User: What is the starting design, and how does it sit on its target?

Expert: It is an 86-residue, three-helix minibinder against a YlbF family regulator from Thermicanus. The structures and binding outcomes described here all come from computation, not measurement.

Target: MEYSLAYSLARKIEESEEYHALKEAYEEIGKDPEAKRMLLDFRQRERELQEKQLAGEELDNEEVEKLQRLFDTIRLHQGISRLMEQESRLMLLYEDIQRILAEPLGKLADIIE

Starting design: QSRREMIASFYRILQPAKRRLKRASSPDDKEAESLESRVESALEALRSARAVVDGSDDSDSLVVQLAIRAGFQSDLAVRRYLRRNR

In silico complex, binder last:
Amino acid sequence: MEYSLAYSLARKIEESEEYHALKEAYEEIGKDPEAKRMLLDFRQRERELQEKQLAGEELDNEEVEKLQRLFDTIRLHQGISRLMEQESRLMLLYEDIQRILAEPLGKLADIIE
Amino acid sequence: QSRREMIASFYRILQPAKRRLKRASSPDDKEAESLESRVESALEALRSARAVVDGSDDSDSLVVQLAIRAGFQSDLAVRRYLRRNR
Repeated sequence: MEYSLAYSLARKIEESEEYHALKEAYEEIGKDPEAKRMLLDFRQRERELQEKQLAGEELDNEEVEKLQRLFDTIRLHQGISRLMEQESRLMLLYEDIQRILAEPLGKLADIIE
Repeated sequence: QSRREMIASFYRILQPAKRRLKRASSPDDKEAESLESRVESALEALRSARAVVDGSDDSDSLVVQLAIRAGFQSDLAVRRYLRRNR
């Protein structure tokens, strides 16, 4: 099978409004050192709790509440809020594409069932 | 820590969450409705991210990172809601 259409799809994603909006949102945060520091600090703390949970450690209510309060605080920043919104929009685009690509496999599974 | 394991873990945790939220909430609870929608979006993101991880060695792609964040944040939000309403 030739993959030229798959590479064309990747290029179309790169040309999409969702991609450009997210790129602009990242660039805006990159120009704001304080916002960038706040976002990266939140991401690091979030990652630490994710790793604890995966390792089987219990997260106490204080740790969860602290992270949630930090999240609520950083989302007051317009640039961070906009960035998170654009990340969600890109995920929806990707989900739609994955759903379309999965349809042929669903047809094969239907044959056996 | 394997991104594949995180995706699988959050998918498993969130699958029953919509039903649990519906049982715990009243019909006009807009917070619960919004949270149900958020859980569904996170499940779709995790499914998409699983396809990426299964198809490549690059588990650090942005799609995978965003899906794991959505799954984790949704799990925490569900826990908080259920604790307050039980």

The binder's third helix makes most of the contacts. Its Phe72 lies among the target's Glu46, Leu49, Gln50 and Leu67, while its Gln73 and Asp75 hydrogen-bond to the target's Glu46 and Gln53. The first helix rests near the target's Gln53 and Leu54, and the second reaches the target's Glu95 and Gln98.

User: The first trial puts valine in place of the binder's Gln73. What happens?

Expert: It is expected to reduce affinity. Gln73, on the third helix, hydrogen-bonds to the target's Glu46, which valine's side chain cannot do. The variant has no reliable predicted pose, suggesting that this acid needs a polar partner. The starting design remains the parent, the best design so far, on which the next trial builds.

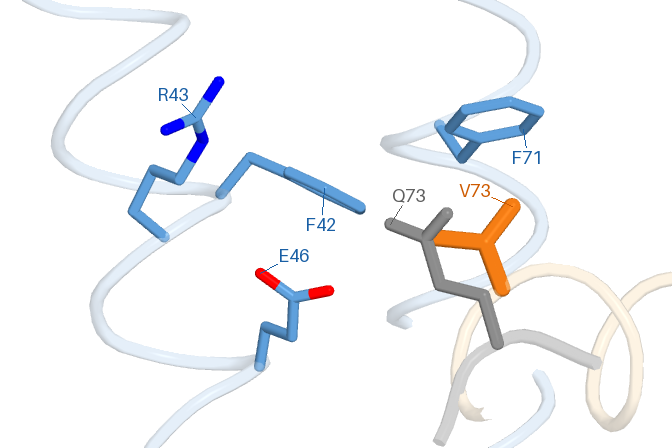
Valine in place of Gln73 near the target's Arg43 and Glu46, with the old side chain gray, the new one orange and target residues blue. In every panel, a dashed line is a polar contact in that particular model; a bond that most other predictions lack is treated as absent in the text.

User: What about arginine in place of Ala45, methionine in place of Val63 and alanine in place of Ile68?

Expert: Together they rank far worse and are dropped. In the parent, Ala45 on the second helix grazes the target's Met91 and Glu95. On the third, Val63 rests against the target's Tyr94 and Ile68 brushes its Gln50. The variant cannot be placed with confidence, and this trial cannot say which substitution is responsible.

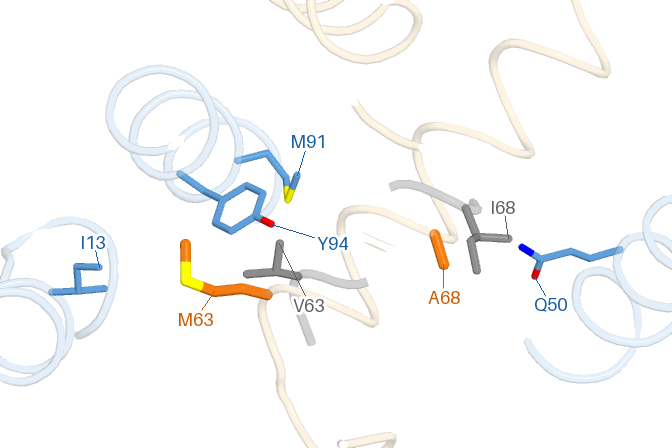
Methionine in place of Val63 and alanine in place of Ile68, with the target's Gln50, Met91 and Tyr94.

User: And arginine in place of Glu44, on the second helix?

Expert: This is expected to enhance affinity. Glu44 lies against the target's Glu95, one negative charge beside another. Arginine forms a salt bridge with that residue, so the gain probably comes from turning repulsion into attraction. This design becomes the parent.

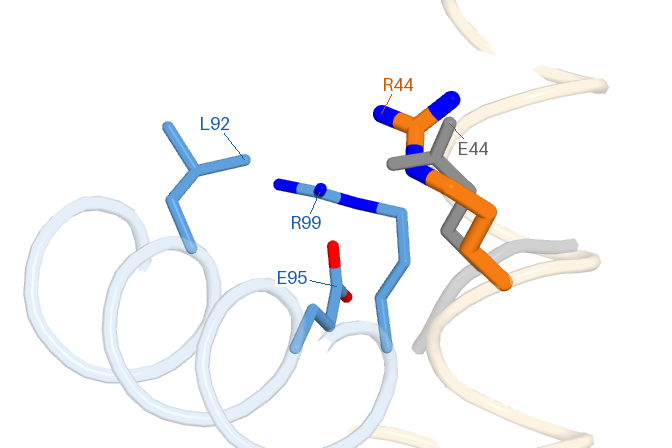
Arginine in place of Glu44, with the target's Leu92, Glu95 and Arg99.

User: How does serine in place of Phe10 fare?

Expert: It ranks better and is carried forward. Phe10, on the first helix, leans on the target's Gln53, whereas serine only skims its Gln50 and Leu54. The new contacts appear on the third helix: Phe72 now reaches the target's Gln53, and Ile68 and Leu76 gain backbone hydrogen bonds to the target's Gln50 and Gln68. Removing the bulky ring may let that helix settle more closely.

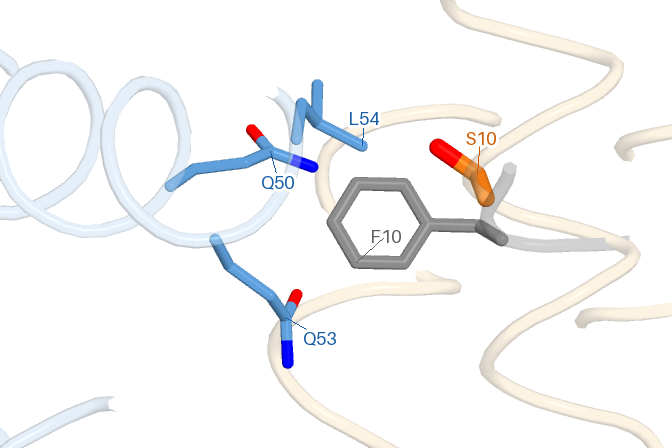
Serine in place of Phe10, with the target's Gln50, Gln53 and Leu54.

User: What does glutamate in place of Val52 do?

Expert: It is predicted to be highly damaging, so valine stays. Val52, on the second helix, lightly touches the target's Gln98, and glutamate finds no lasting partner. The binder also loses the Arg44 salt bridge and the Ala45 backbone hydrogen bond to the target's Glu95, along with Met6's contact with the target's Leu54. Such scattered losses suggest that the added charge shifts how the whole binder sits.

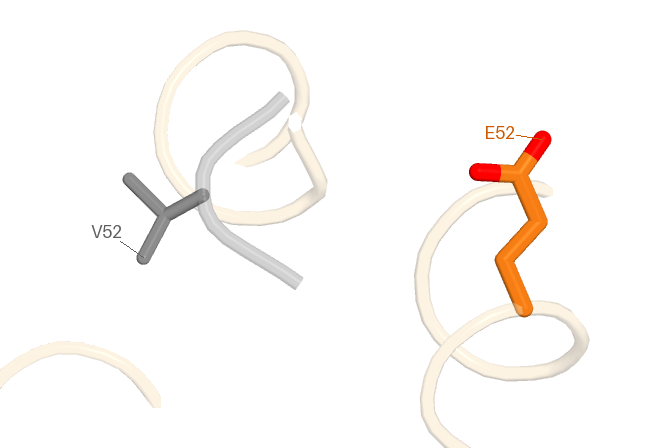
Glutamate in place of Val52, with the old binder laid onto the new pose and no target residue close enough to draw.

User: Suppose arginine goes in place of Ser48, on the same helix?

Expert: That ranks worse and is not kept. Ser48 fits against the target's Glu95 and Gln98. Arginine keeps only the Gln98 contact, and the binder's Ala45 loses its backbone hydrogen bond to Glu95. The long side chain may push the helix away, despite carrying a charge that complements the nearby acid.

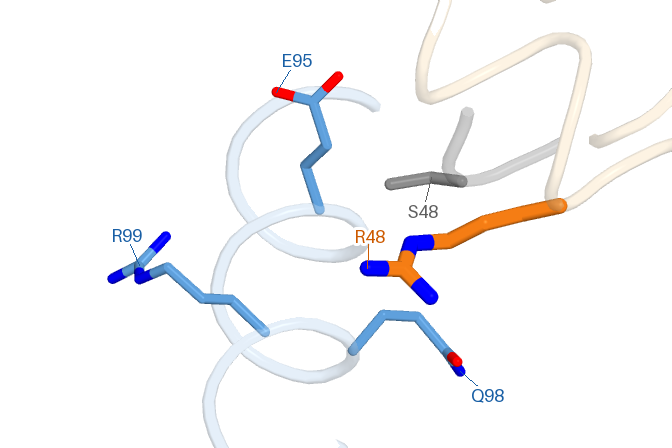
Arginine in place of Ser48, with the target's Glu95, Gln98 and Arg99.

User: What comes of leucine in place of Ala70?

Expert: The design ranks far below the parent, which is unchanged. Ala70, on the third helix, sits against the target's Met91, and with leucine no dependable pose emerges. Both side chains are nonpolar, so size is the likely problem.

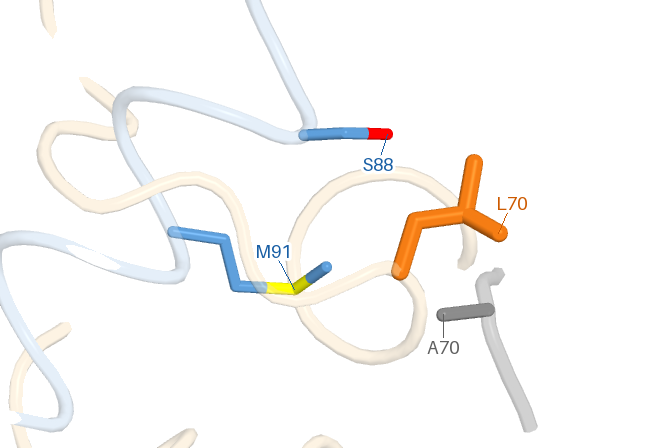
Leucine in place of Ala70, laid onto the parent's pose, with the target's Ser88 and Met91.

User: What if leucine in place of Ala70 comes with glutamate in place of Arg79 and alanine in place of Arg80?

Expert: This is expected to reduce affinity sharply, and is also dropped. Leucine does contact the target's Met91 here. Further along the third helix, however, Arg79 had grazed the target's Gln53, Leu59 and Val64, and Arg80 had lain against its Gln68 and formed a salt bridge with its Asp72. Neither replacement holds a contact.

The binder's Arg83 trades its salt bridge with the target's Glu65 for a hydrogen bond to the target's Asn61, and Ala45 loses its backbone bond. Stripping positive charge near target acids plausibly hurts, but leucine alone already ranks far worse, so the cost of the other substitutions is unknown.

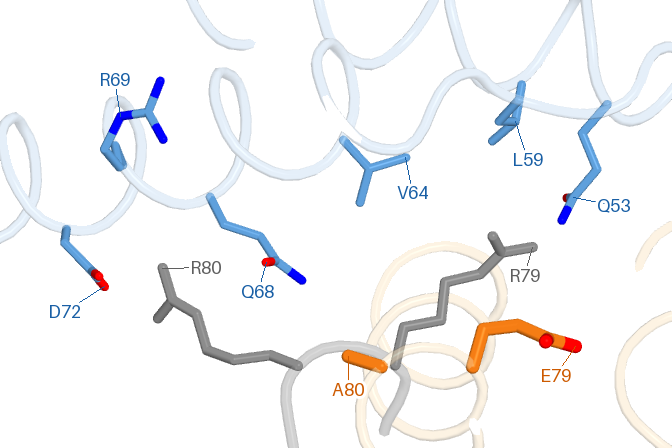
Glutamate in place of Arg79 and alanine in place of Arg80, with the target's Leu59, Val64, Gln68 and Asp72.

User: How does arginine in place of Ala45 do by itself?

Expert: It is predicted to be severely damaging, and the parent stands. Ala45 nestles against the target's Met91 and makes a backbone hydrogen bond to its Glu95. With arginine the pose becomes uncertain, probably because the helix approaches too closely for a long side chain. This substitution could be enough to explain the second trial's result.

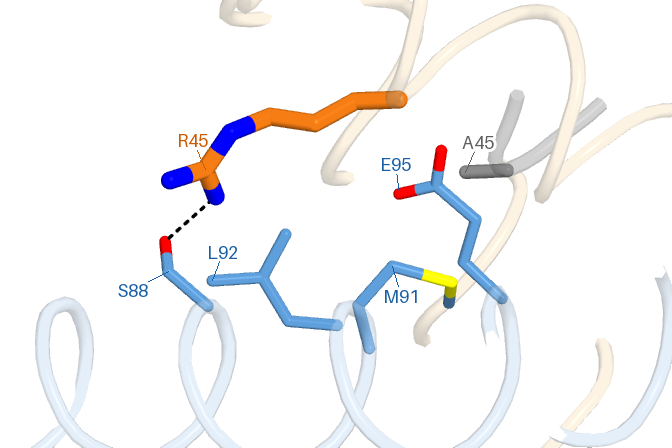
Arginine in place of Ala45, with the target's Ser88, Met91, Leu92 and Glu95.

User: And histidine in place of Ala45?

Expert: Histidine ranks worse than alanine, though by less than arginine does, and is not adopted. It preserves the contact with the target's Met91 and the backbone bond to its Glu95, and adds packing and another hydrogen bond with that glutamate. The contacts do not explain the decline, although a cramped site would fit both results.

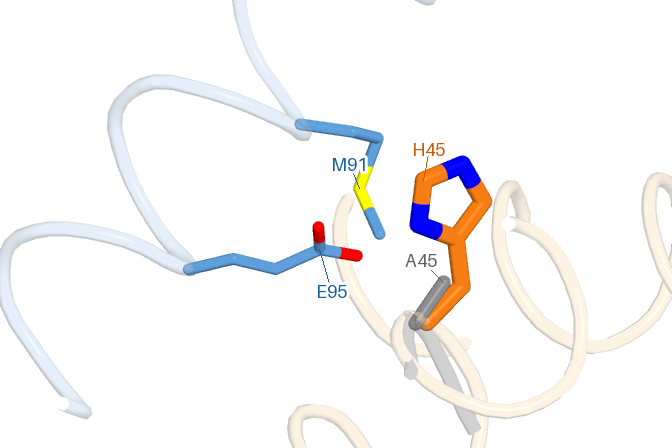
Histidine in place of Ala45, with the target's Met91 and Glu95.

User: What about proline in place of Ala45, valine in place of Leu66 and histidine in place of Arg80?

Expert: The combination ranks far worse and is set aside. No trustworthy pose remains to show what becomes of Ala45's contacts, Leu66's fit against the target's Glu87 and Met91, or Arg80's salt bridge with the target's Asp72. Proline disrupts helices and lacks a backbone NH, valine has less reach than leucine, and histidine is usually uncharged. Any of these could contribute.

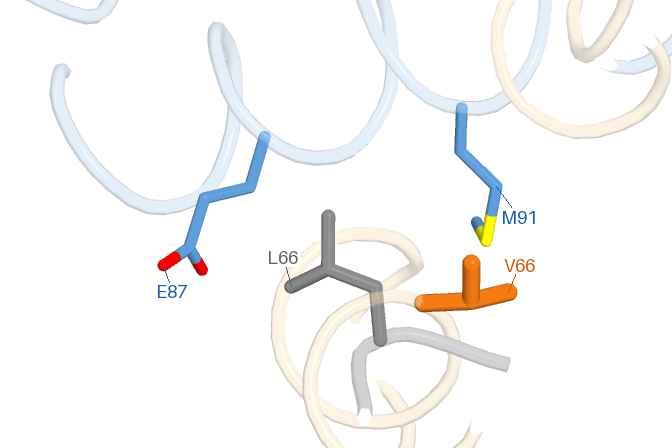
Valine in place of Leu66, laid onto the parent's pose, with the target's Glu87 and Met91.

User: Take aspartate in place of Ser10, serine in place of Leu62 and lysine in place of Phe72. How do they fare?

Expert: They are expected to reduce affinity greatly, so none is kept. In the parent, Ser10 skims the target's Gln50 and Leu54, and Leu62, on the third helix, skims its Leu22, Tyr26 and Leu90. Phe72 is enclosed by the target's Glu46, Leu49, Gln50, Gln53 and Leu59. The variant has no convincing pose. Putting a charge where that ring sits is a plausible cause, but it is not isolated.

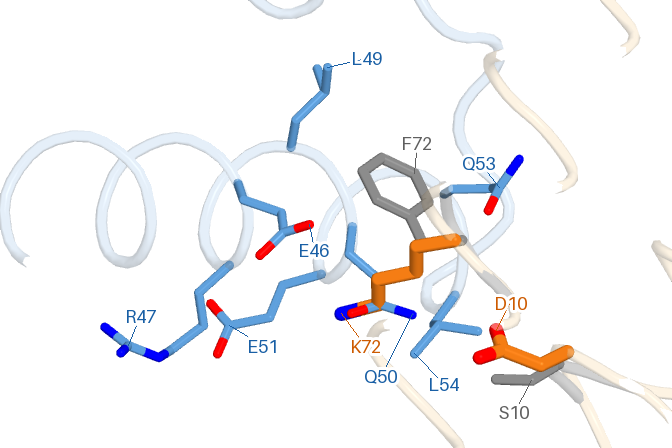
Lysine in place of Phe72 and aspartate in place of Ser10, laid onto the parent's pose, with the target's Glu46, Leu49, Gln50 and Leu54.

User: What happens with tyrosine in place of Phe72?

Expert: It ranks far worse, and phenylalanine stays. Tyrosine adds only a hydroxyl, yet the binder can no longer be placed reliably. The pocket lined by the target's Leu49 and Leu59 seems to offer too little room, or no partner, for a polar tip.

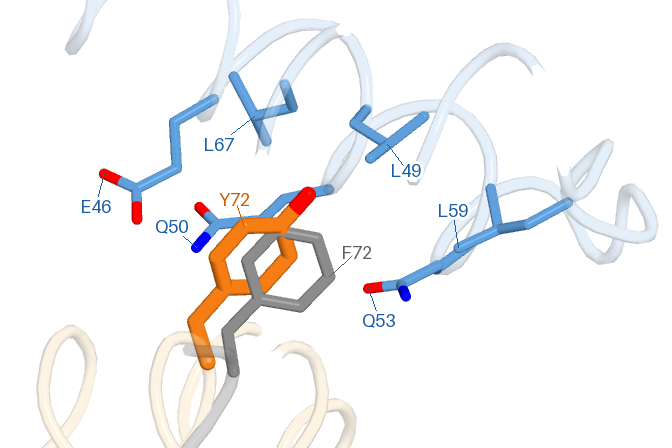
Tyrosine in place of Phe72, with the target's Glu46, Leu49, Gln50, Leu59 and Leu67.

User: And phenylalanine in place of Leu62?

Expert: That is predicted to be damaging, so leucine is retained. The ring presses against the target's Leu22, Tyr26 and Leu90, which leucine only brushes. Fuller contact with a nonpolar patch would usually help, so the contacts leave this result unexplained.

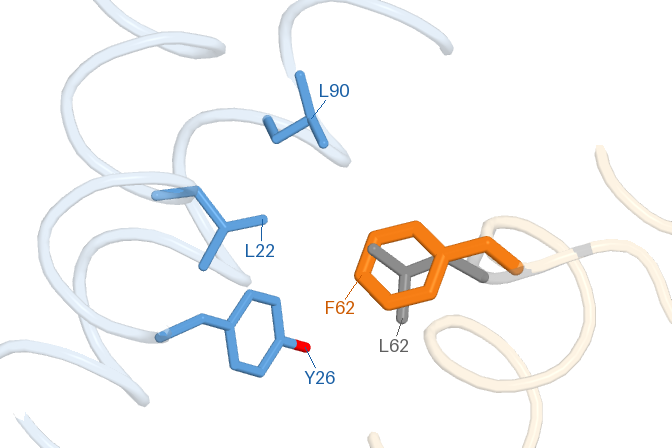
Phenylalanine in place of Leu62, with the target's Leu22, Tyr26 and Leu90.

User: What about methionine in place of Gln1, arginine in place of Ser9 and methionine in place of Leu43?

Expert: This set is predicted to be advantageous and becomes the new parent. At the binder's N-terminus, Met1 rests on the target's Leu54, where glutamine had no lasting contact. On the first helix, Ser9 only grazed that leucine, while arginine lies along it and hydrogen-bonds to its backbone. Position 43, on the second helix, makes no stable target contact either way. Better coverage of Leu54 is a reasonable explanation, though no single substitution can be credited.

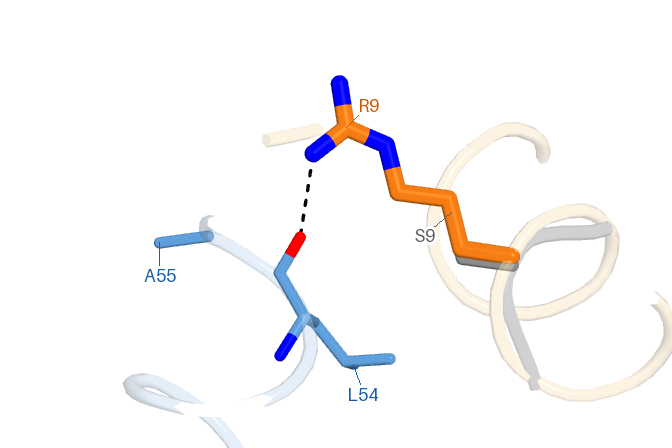
Arginine in place of Ser9, with the target's Leu54 and Ala55.

User: How does isoleucine in place of Val63 compare?

Expert: It is predicted to be tolerated, ranking about level with the parent, which keeps valine. Both branched, nonpolar side chains rest against the target's Tyr94, and the extra carbon seems to add little.

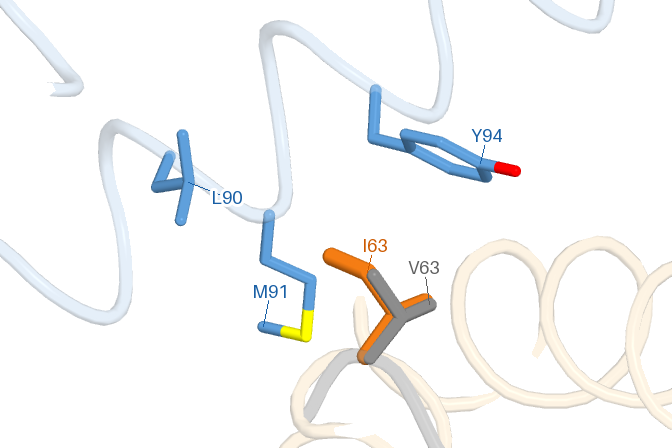
Isoleucine in place of Val63, with the target's Leu90, Met91 and Tyr94.

User: And alanine in place of Leu76?

Expert: A large drop in affinity is expected, and the parent is retained. Leu76, on the third helix, fits against the target's Val64 and Gln68, with a backbone hydrogen bond to the latter. Alanine yields no secure pose. It has the same backbone, so the missing nonpolar bulk is the likely cause.

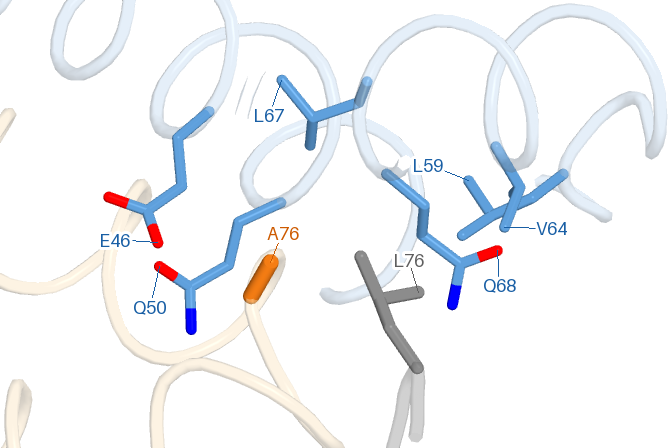
Alanine in place of Leu76, laid onto the parent's pose, with the target's Leu59, Val64, Leu67 and Gln68.

User: Which design is best overall?

Expert: It is the one carrying Met1, Arg9, Ser10, Met43 and Arg44. It ranks far better than the starting design, and its interface is predicted with confidence.

Final design: MSRREMIARSYRILQPAKRRLKRASSPDDKEAESLESRVESAMRALRSARAVVDGSDDSDSLVVQLAIRAGFQSDLAVRRYLRRNR

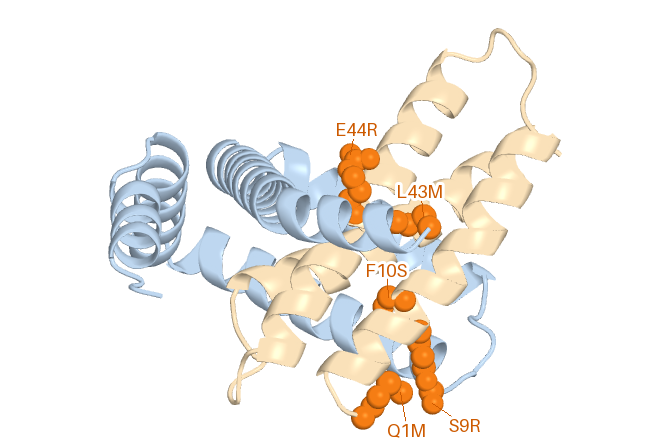
The whole final complex, with the target pale blue, the binder pale orange and side chains that differ from the start as orange spheres.

User: What does this target want from a binder?

Expert: The predictions favor an interface centered on the binder's third helix: phenylalanine at 72 beside the target's Leu49 and Leu59, leucine at 76 against its Val64, and a hydrogen-bonding glutamine at 73 for its Glu46. Valine or isoleucine serves at binder position 63, against the target's Tyr94.

They also favor arginine at binder position 44, opposite the target's Glu95, and serine over phenylalanine at 10. The binder's Met1 and Arg9 cover the target's Leu54, and its Arg80 and Arg83 pair with the target's Asp72 and Glu65, though none of these is tested alone.

On the binder, the predictions argue against enlarging Ala45, Ser48 or Ala70, which seem to sit where the two proteins come closest. They likewise disfavor glutamate at 52, phenylalanine at 62, a polar tip at 72 and trimming Leu76, and they show that extra contacts do not always bring better predicted affinity.